The binder, a nanobody, covered a patch of a DUF1330 domain-containing protein from Maritimibacter where one face of a helix lies beside the edge of a β-sheet. The patch mixes small and aliphatic side chains with polar and charged ones. All structures here were computed, and every verdict on binding came from a prediction rather than a measurement.

Target sequence: MGYEIEMRLWVRPGEDAGFQDYGSRTVAIMARHGARLLDVARPDAVNGPQEILRLRFPSQEAFGAYREDPALAALSDLRARVVKKTEVTA

Starting nanobody: QVQLQESGGGLVQAGGSLRLSCAASGYIYAILETGWYRQAPGKEREFVAAIQLGGSTDYADSVKGRFTISRDNAKNTVYLQMNSLKPEDTAVYYCAAETIFGDKRFYWGQGTQVTVSS

Computed backbone of the complex, before any changes:
Amino acid sequence: MGYEIEMRLWVRPGEDAGFQDYGSRTVAIMARHGARLLDVARPDAVNGPQEILRLRFPSQEAFGAYREDPALAALSDLRARVVKKTEVTA
Amino acid sequence: QVQLQESGGGLVQAGGSLRLSCAASGYIYAILETGWYRQAPGKEREFVAAIQLGGSTDYADSVKGRFTISRDNAKNTVYLQMNSLKPEDTAVYYCAAETIFGDKRFYWGQGTQVTVSS
């Protein structure tokens, strides 16, 4: 069944455009590691996450390789500018 | 999950130019590649051009040097600039997006007619 994770993201105020850029770049990296997007939600909660993703990687090892991809690390400054908080559960 | 809307088609004389637009909506972060395909009556749908998220482009040999694909990220729109048009370019042009979605990876627009008169 693969390795499923849920990712919850809080976006910094005023950074919606930058978050779109960040999101698109990370989706491309996830795809290189075989990930598929199972569901996406954008809750309308004031203090909750602005986006919730359910993802499936082929394996836990593939998810690990994704986390260590240098292309993801290269996005750290952009991520810090646009993402307030991230929660990941498996 | 993703919707694509083409525009900009029409009737043009040979040697003329048109610019097609493909506006994306929905969960557009999922899009990995956007491209153009075309289908003339009685023929198979064929690849025209594509642009990947990172900006890499690819073109069919029959359109290289005449067509240019580009993207405006602020408008979530991909363009196909078609120059030096020939009657054999006459077709319905379809926008297509490849996505990361697990259940439906490819999304298509409804198409826009391009007719090139001699």
């Amino acid at each position: 069944m693969g390795y499923e994770i849920e990712m919850r993201l809080w976006v910094r105020p005023g950074e919606d455009a930058g978050f779109q850029d960040y999101g698109s770049r990370t989706v491309a990296i996830m795809a290189r590691h075989g990930a598929r997007l199972l569901d996406v939600a954008r809750p309308d909660a004031v203090n909750g996450p602005q986006e919730i993703l359910r993802l499936r990687f082929p394996s836990q090892e593939a998810f690990g390789a994704y986390r260590e991809d240098p292309a993801l690390a290269a996005l750290s400054d952009l991520r810090a500018r646009v993402v307030k908080k991230t929660e990941v559960t498996a | 999950q993703v919707q694509l809307q083409e525009s900009g088609g029409g009737l043009v004389q040979a040697g003329g130019s048109l610019r097609l637009s493909c506006a994306a909506s929905g969960y557009i972060y999922a899009i990995l590649e956007t491209g153009w395909y075309r289908q003339a009556p009685g023929k198979e749908r064929e690849f025209v051009a594509a642009i990947q998220l990172g900006g890499s482009t690819d073109y069919a040999d029959s359109v290289k040097g005449r067509f240019t694909i580009s993207r405006d990220n602020a408008k979530n729109t991909v363009y196909l600039q078609m120059n030096s048009l020939k009657p054999e370019d006459t077709a319905v042009y379809y926008c297509a997006a490849e996505t990361i979605f697990g259940d439906k990876r490819f999304y298509w627009g409804q198409g826009t007619q391009v007719t090139v008169s001699s």

Numbering runs sequentially along each chain and follows no antibody scheme. At the start, the binder's CDR1 reached both helix and sheet, CDR2 touched the helix, and CDR3 paired its backbone with the target's Leu37. Each variant was made from the incumbent, the best design up to that point, and compared with it.

## Variant 1: R105Y

With R105Y, the binder was predicted to hold the target less firmly. Arg105 in CDR3 had packed against the target's Arg36, putting like charges close together. A neutral ring might have relieved that repulsion, but the variant could not be placed on the target with confidence, so the cause of the loss remained unclear.

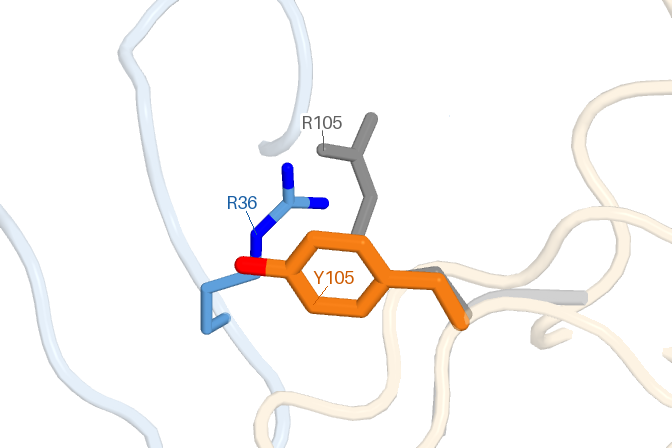
R105Y beside the target's Arg36, with the old side chain in gray, the new one in orange and target residues in blue. In every panel, a dashed line is a polar contact in that particular model; a bond that most other predictions lack is treated as absent in the text.

## Variant 2: Y29R

Y29R raised the predicted affinity above that of the incumbent. Tyr29 in CDR1 had lain against Phe19, Gln20 and Gly23 of the target helix. Arginine gave up Phe19 but kept the rest, hydrogen-bonded to Gln20 and formed a salt bridge with the target's Glu51. That pairing probably outweighed the cost of approaching the target's Arg42. This variant became the incumbent.

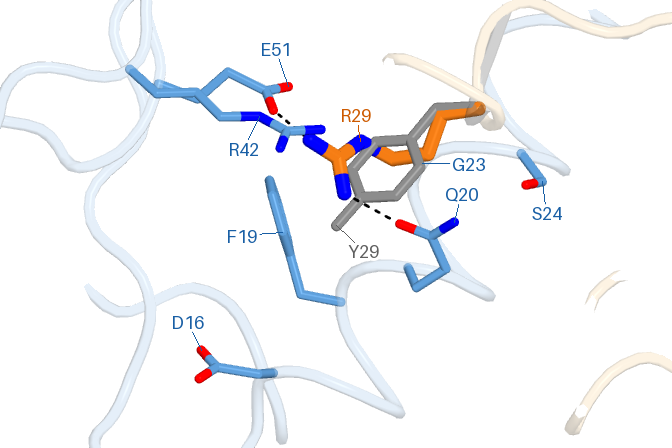
Y29R among the target's Phe19, Gln20, Gly23, Arg42 and Glu51.

## Variant 3: Y27L

The binder bearing Y27L was modelled to engage the target far less tightly than the incumbent. Tyr27 in CDR1 had packed against the target's Leu37, Val40, Arg42 and Glu51, and hydrogen-bonded to Glu51. Leucine has neither the broad ring nor the hydroxyl, and either loss could have mattered; the variant yielded no reliable pose to examine.

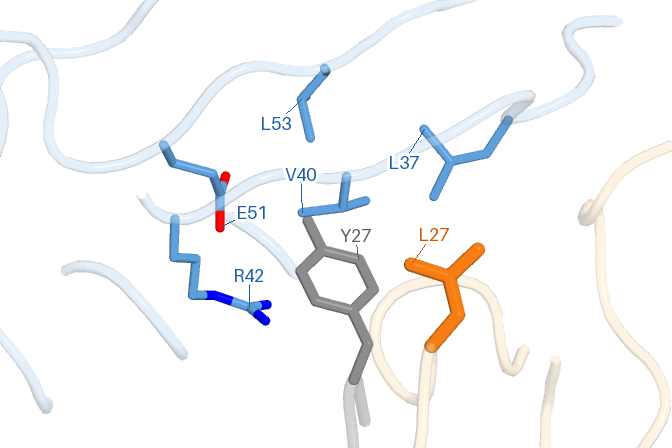
Y27L with the target's Leu37, Val40, Arg42 and Glu51.

## Variant 4: R29K

With R29K, the computed hold on the target became firmer. Lysine kept the packing on the target's Gln20 and Gly23 and the salt bridge to Glu51, still near Arg42, while the hydrogen bond to Gln20 disappeared. That bond was evidently dispensable, although the contacts did not explain why lysine did better. Lys29 was carried forward.

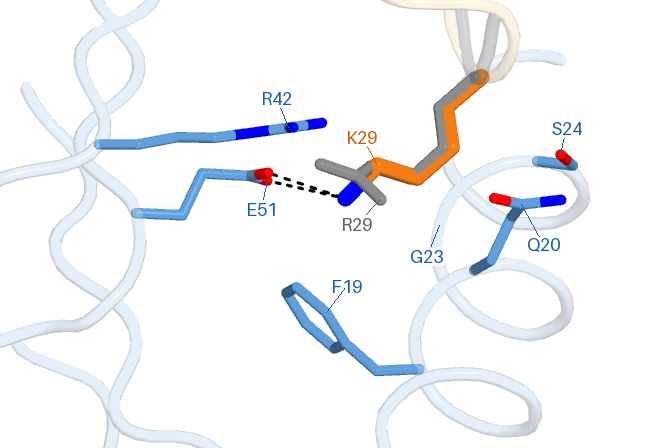
R29K with the target's Gln20, Gly23, Arg42 and Glu51.

## Variant 5: R105Y

Against the Lys29 incumbent, R105Y lowered the expected affinity. Where arginine had rested on the target's Arg36, tyrosine made no persistent contact with the target. Removing the like-charge pair had now been unhelpful in both backgrounds, perhaps because the long arginine side chain supplied packing that repaid its electrostatic cost.

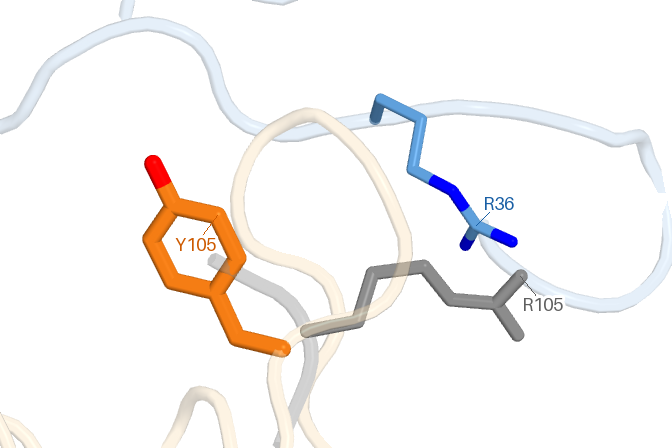
R105Y next to the target's Arg36.

## Variant 6: F101I

The binder carrying F101I was predicted to engage the target much less tightly. Phe101 in CDR3 had packed on the target's Leu37 and made a backbone hydrogen bond to Arg36. Isoleucine preserved only the hydrogen bond.

The neighbours shifted too. The binder's Gly102 and Lys104 gained backbone hydrogen bonds to the target's Arg36, and Asp103 a salt bridge to its Arg56. Meanwhile, the binder's Leu32 left the target's Val27, and Ile100 left its Met30 and Ala35. The new polar contacts apparently could not compensate for the lost packing.

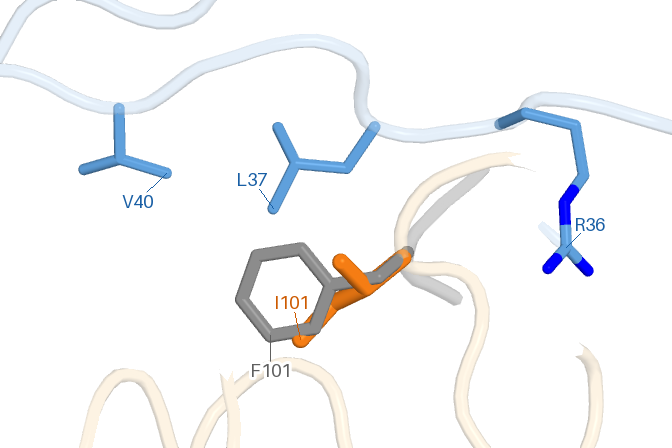
F101I with the target's Arg36, Leu37 and Val40.

## Variant 7: L53R

With L53R, the binder held the target about as firmly in the prediction. The binder's Leu53, in CDR2, had touched Ser24 on the target helix, and arginine extended that contact to Ala28. Elsewhere, the binder's Tyr27 and Lys29 moved away from the target's Arg42, giving up some packing and a repulsion. The position seemed tolerant, but the incumbent stayed.

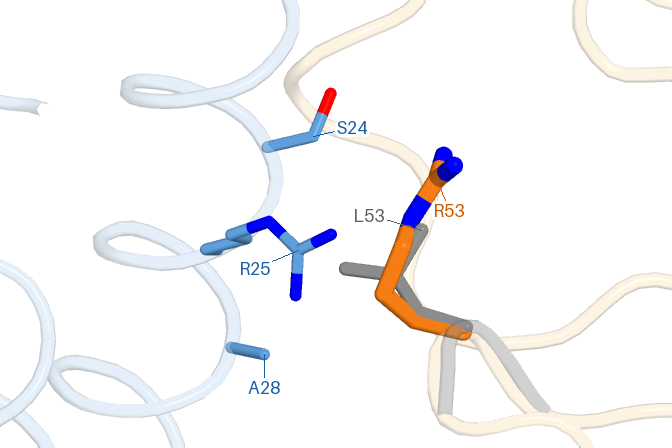
L53R over the target's Ser24, Arg25 and Ala28.

## Variant 8: I100M

Relative to the incumbent, I100M sharply reduced the computed affinity. Ile100 in CDR3 had sat between helix and sheet, against the target's Val27, Met30, Ala31, Ala35 and Leu37. Methionine kept most of this, along with the backbone pairing to Leu37, but lost Ala35 and packed on Arg36 instead of hydrogen-bonding to it.

These were modest changes for so large a penalty. Possibly the hollow was sensitive to shape, and a flexible, unbranched chain filled it less well.

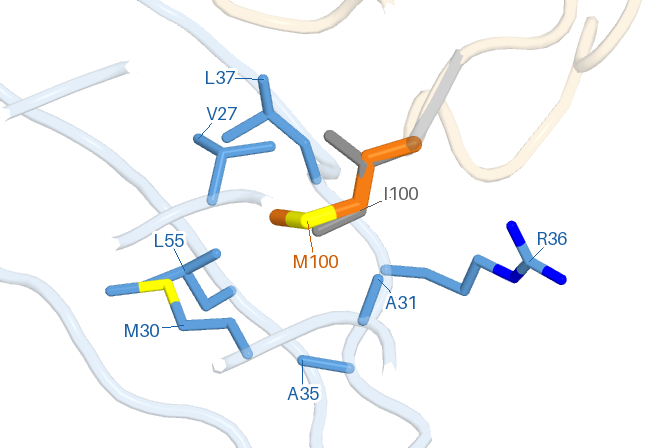
I100M among the target's Val27, Met30, Ala31, Ala35, Arg36 and Leu37.

## Variant 9: Y27L

Made this time alongside Lys29, Y27L gave a binder expected to engage the target far less tightly. Again no dependable pose replaced the one in which tyrosine covered the target's Leu37 and Val40 and hydrogen-bonded to Glu51. The preference for tyrosine thus held with either basic residue at binder position 29.

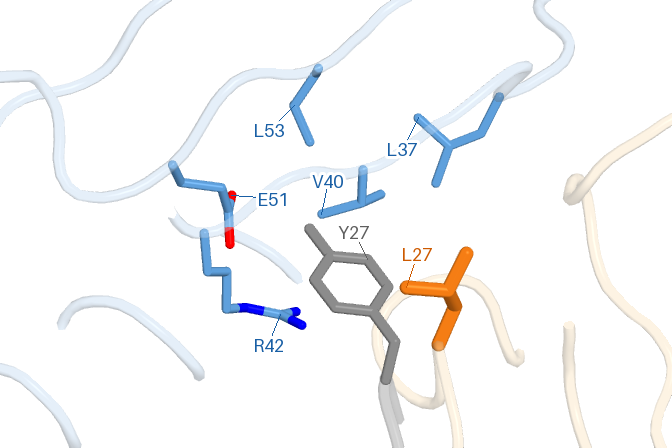
Y27L facing the target's Leu37, Val40, Arg42 and Glu51.

## Variant 10: F101L

With F101L, the predicted grip on the target was much weaker. Unlike isoleucine, leucine retained both the packing on the target's Leu37 and the backbone hydrogen bond to Arg36. Yet the binder's Gly102 and Lys104 again bonded to Arg36, and Ile100 again lost the target's Met30 and Ala35. The binder's Arg105 also drew away from Arg36.

Touching Leu37 was therefore not enough. Both aliphatic replacements suggested that a ring at position 101 helped to seat the loop.

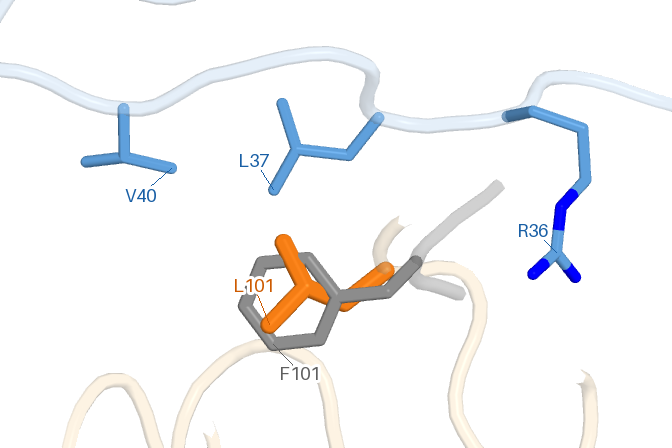
F101L beside the target's Arg36, Leu37 and Val40.

## Variant 11: A30N

A30N took the modelled affinity far below the incumbent's. Ala30 in CDR1 had only grazed the target's Val27, and the asparagine variant had no trustworthy pose. A larger, polar side chain may have crowded this nonpolar spot or disturbed CDR1, though the slight original contact could not settle the matter.

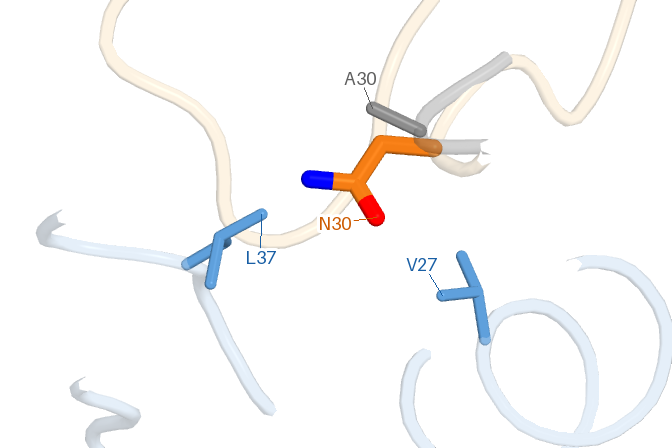
A30N, with the variant laid onto the earlier design's pose, near the target's Val27 and Leu37.

## Variant 12: I28L/F101Y

The binder bearing I28L/F101Y was computed to engage the target much less tightly than the incumbent. Ile28 in CDR1 had packed on the target's Gln20, and Phe101 on its Leu37. Both replacements were chemically conservative, yet the model could no longer position the binder with confidence. Since they came together, neither could be blamed individually.

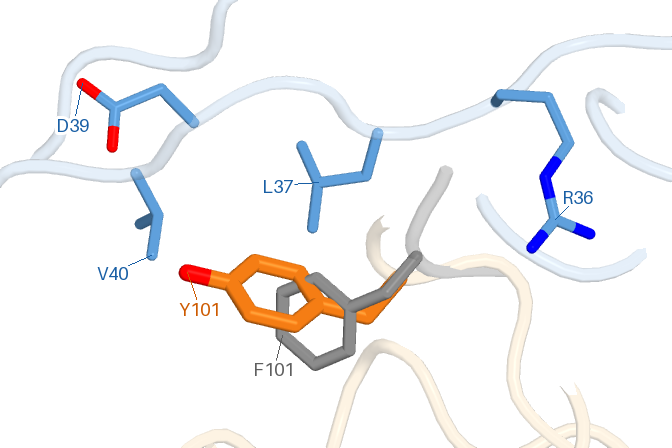
F101Y with the target's Arg36, Leu37, Asp39 and Val40.

## Variant 13: F101Y/G102E

With F101Y/G102E, the binder was predicted to hold the target more firmly. Tyr101 lost the backbone hydrogen bond to the target's Arg36 but packed on Val40 as well as Leu37. Glu102 kept glycine's backbone pairing with Leu37, packed on the target's Arg36 and Leu38, and formed a salt bridge with its Arg56. In CDR1, Lys29 gained the target's Ser24, and Tyr27 exchanged the target's Arg42 for its Leu53.

An acid suits this basic stretch of sheet, and tyrosine preserved the ring, but their shares of the gain could not be separated. Both entered the incumbent. Tyr101 was thus acceptable here, which cast suspicion on I28L in the previous variant without proving it responsible.

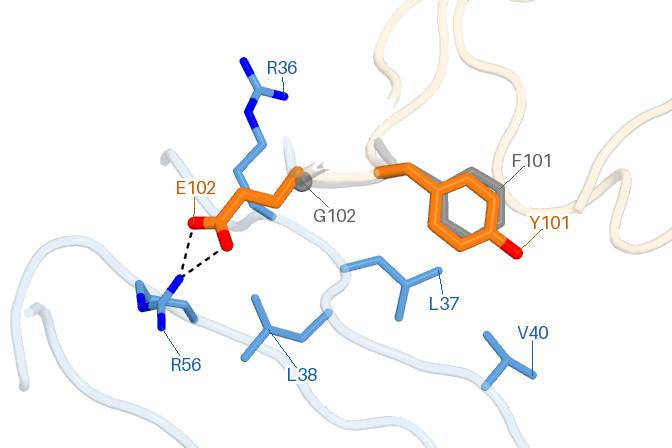
F101Y/G102E along the target's Arg36, Leu37, Leu38, Val40 and Arg56.

## Variant 14: K29R

With the updated incumbent as the baseline, K29R lowered the predicted affinity. Arginine kept the salt bridge to the target's Glu51, hydrogen-bonded to Gln20 and touched Phe19, but lost Ser24 and came close to Arg42. Repulsion might have contributed, although lysine had also been near Arg42 when it first came out ahead. The preference for lysine was consistent, and its cause remained uncertain.

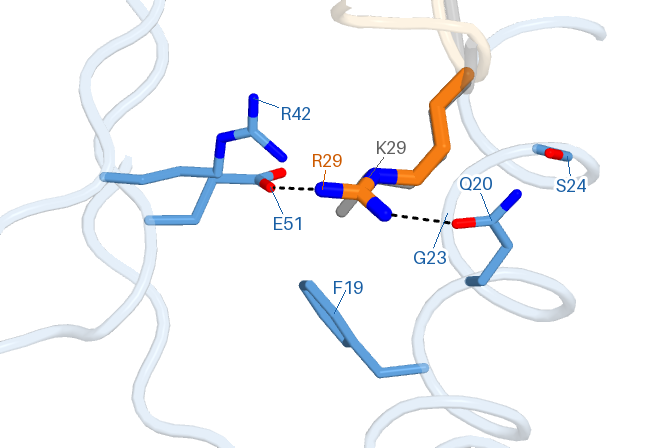
K29R among the target's Phe19, Gln20, Gly23, Ser24, Arg42 and Glu51.

## Variant 15: L32F/I100V

The binder carrying L32F/I100V engaged the target far less tightly in the model. Leu32 in CDR1 had packed on the target's Val27 and Ala31, whereas phenylalanine found no lasting contact. The shorter Val100 kept the target's Val27, Ala31 and Leu37, including the backbone pairing, but lost Ala35 and Arg36. Both replacements thinned the packing in the same area, and either could have caused the drop.

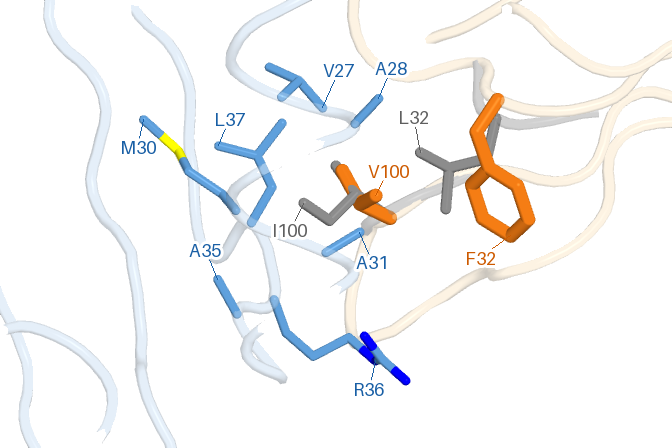
L32F/I100V with the target's Val27, Ala31, Ala35, Arg36 and Leu37.

## Variant 16: G26L/Y101R

With G26L/Y101R, the expected hold on the target was much weaker. Gly26 in CDR1 had merely brushed the target's Arg42; leucine made a backbone hydrogen bond to it and packed on Gln20. Arg101 kept the target's Leu37 but lost Val40.

The binder's Ala30 and Leu53 gained packing on the helix, while Tyr27 lost the target's Leu37 and Val40 and its hydrogen bond to Glu51. Dislodging that tyrosine plausibly accounted for the loss, though it could not be assigned to either replacement.

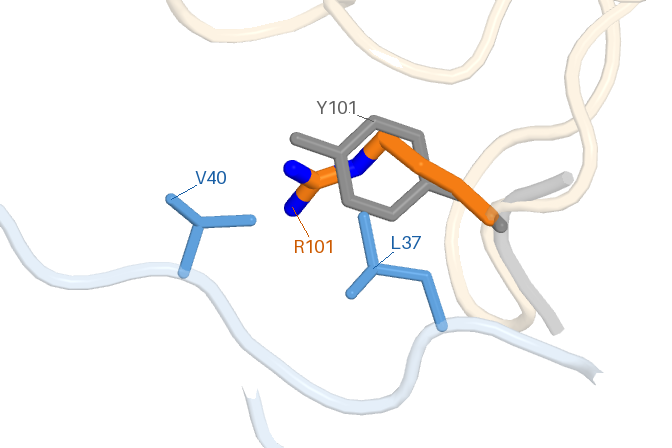
Y101R beside the target's Leu37 and Val40.

## The resulting design

The best design was variant 13, which differed from the start by Y29K/F101Y/G102E. It was predicted to bind far better than the starting nanobody, with a confidently modelled interface that also included a hydrogen bond from framework Asn76 to the target's Gln20.

Final sequence: QVQLQESGGGLVQAGGSLRLSCAASGYIKAILETGWYRQAPGKEREFVAAIQLGGSTDYADSVKGRFTISRDNAKNTVYLQMNSLKPEDTAVYYCAAETIYEDKRFYWGQGTQVTVSS

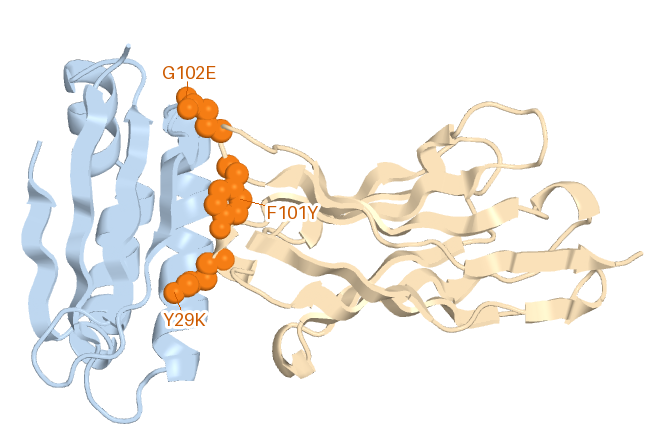
The final complex, with the target in pale blue, the binder in pale orange and the side chains that differ from the start as orange spheres.

The predictions favored a closely fitted nonpolar core: the binder's Ile100 between the target's helix and sheet, Leu32 beside it, an aromatic ring at 101 over the target's Leu37, and Tyr27 covering the sheet and bonding to the target's Glu51. Around that core they favored complementary charges, with lysine at binder position 29 facing Glu51, and glutamate at 102, tested only with Tyr101, facing the target's Arg56 while preserving the backbone pairing with Leu37.

Binder position 53 accepted either leucine or arginine, while Ala30 and Arg105 were better left alone, as perhaps was Ile28. Above all, the predictions argued against trading the rings at 27 and 101 for aliphatic side chains or reshaping Ile100, and new hydrogen bonds did not rescue variants that loosened this core.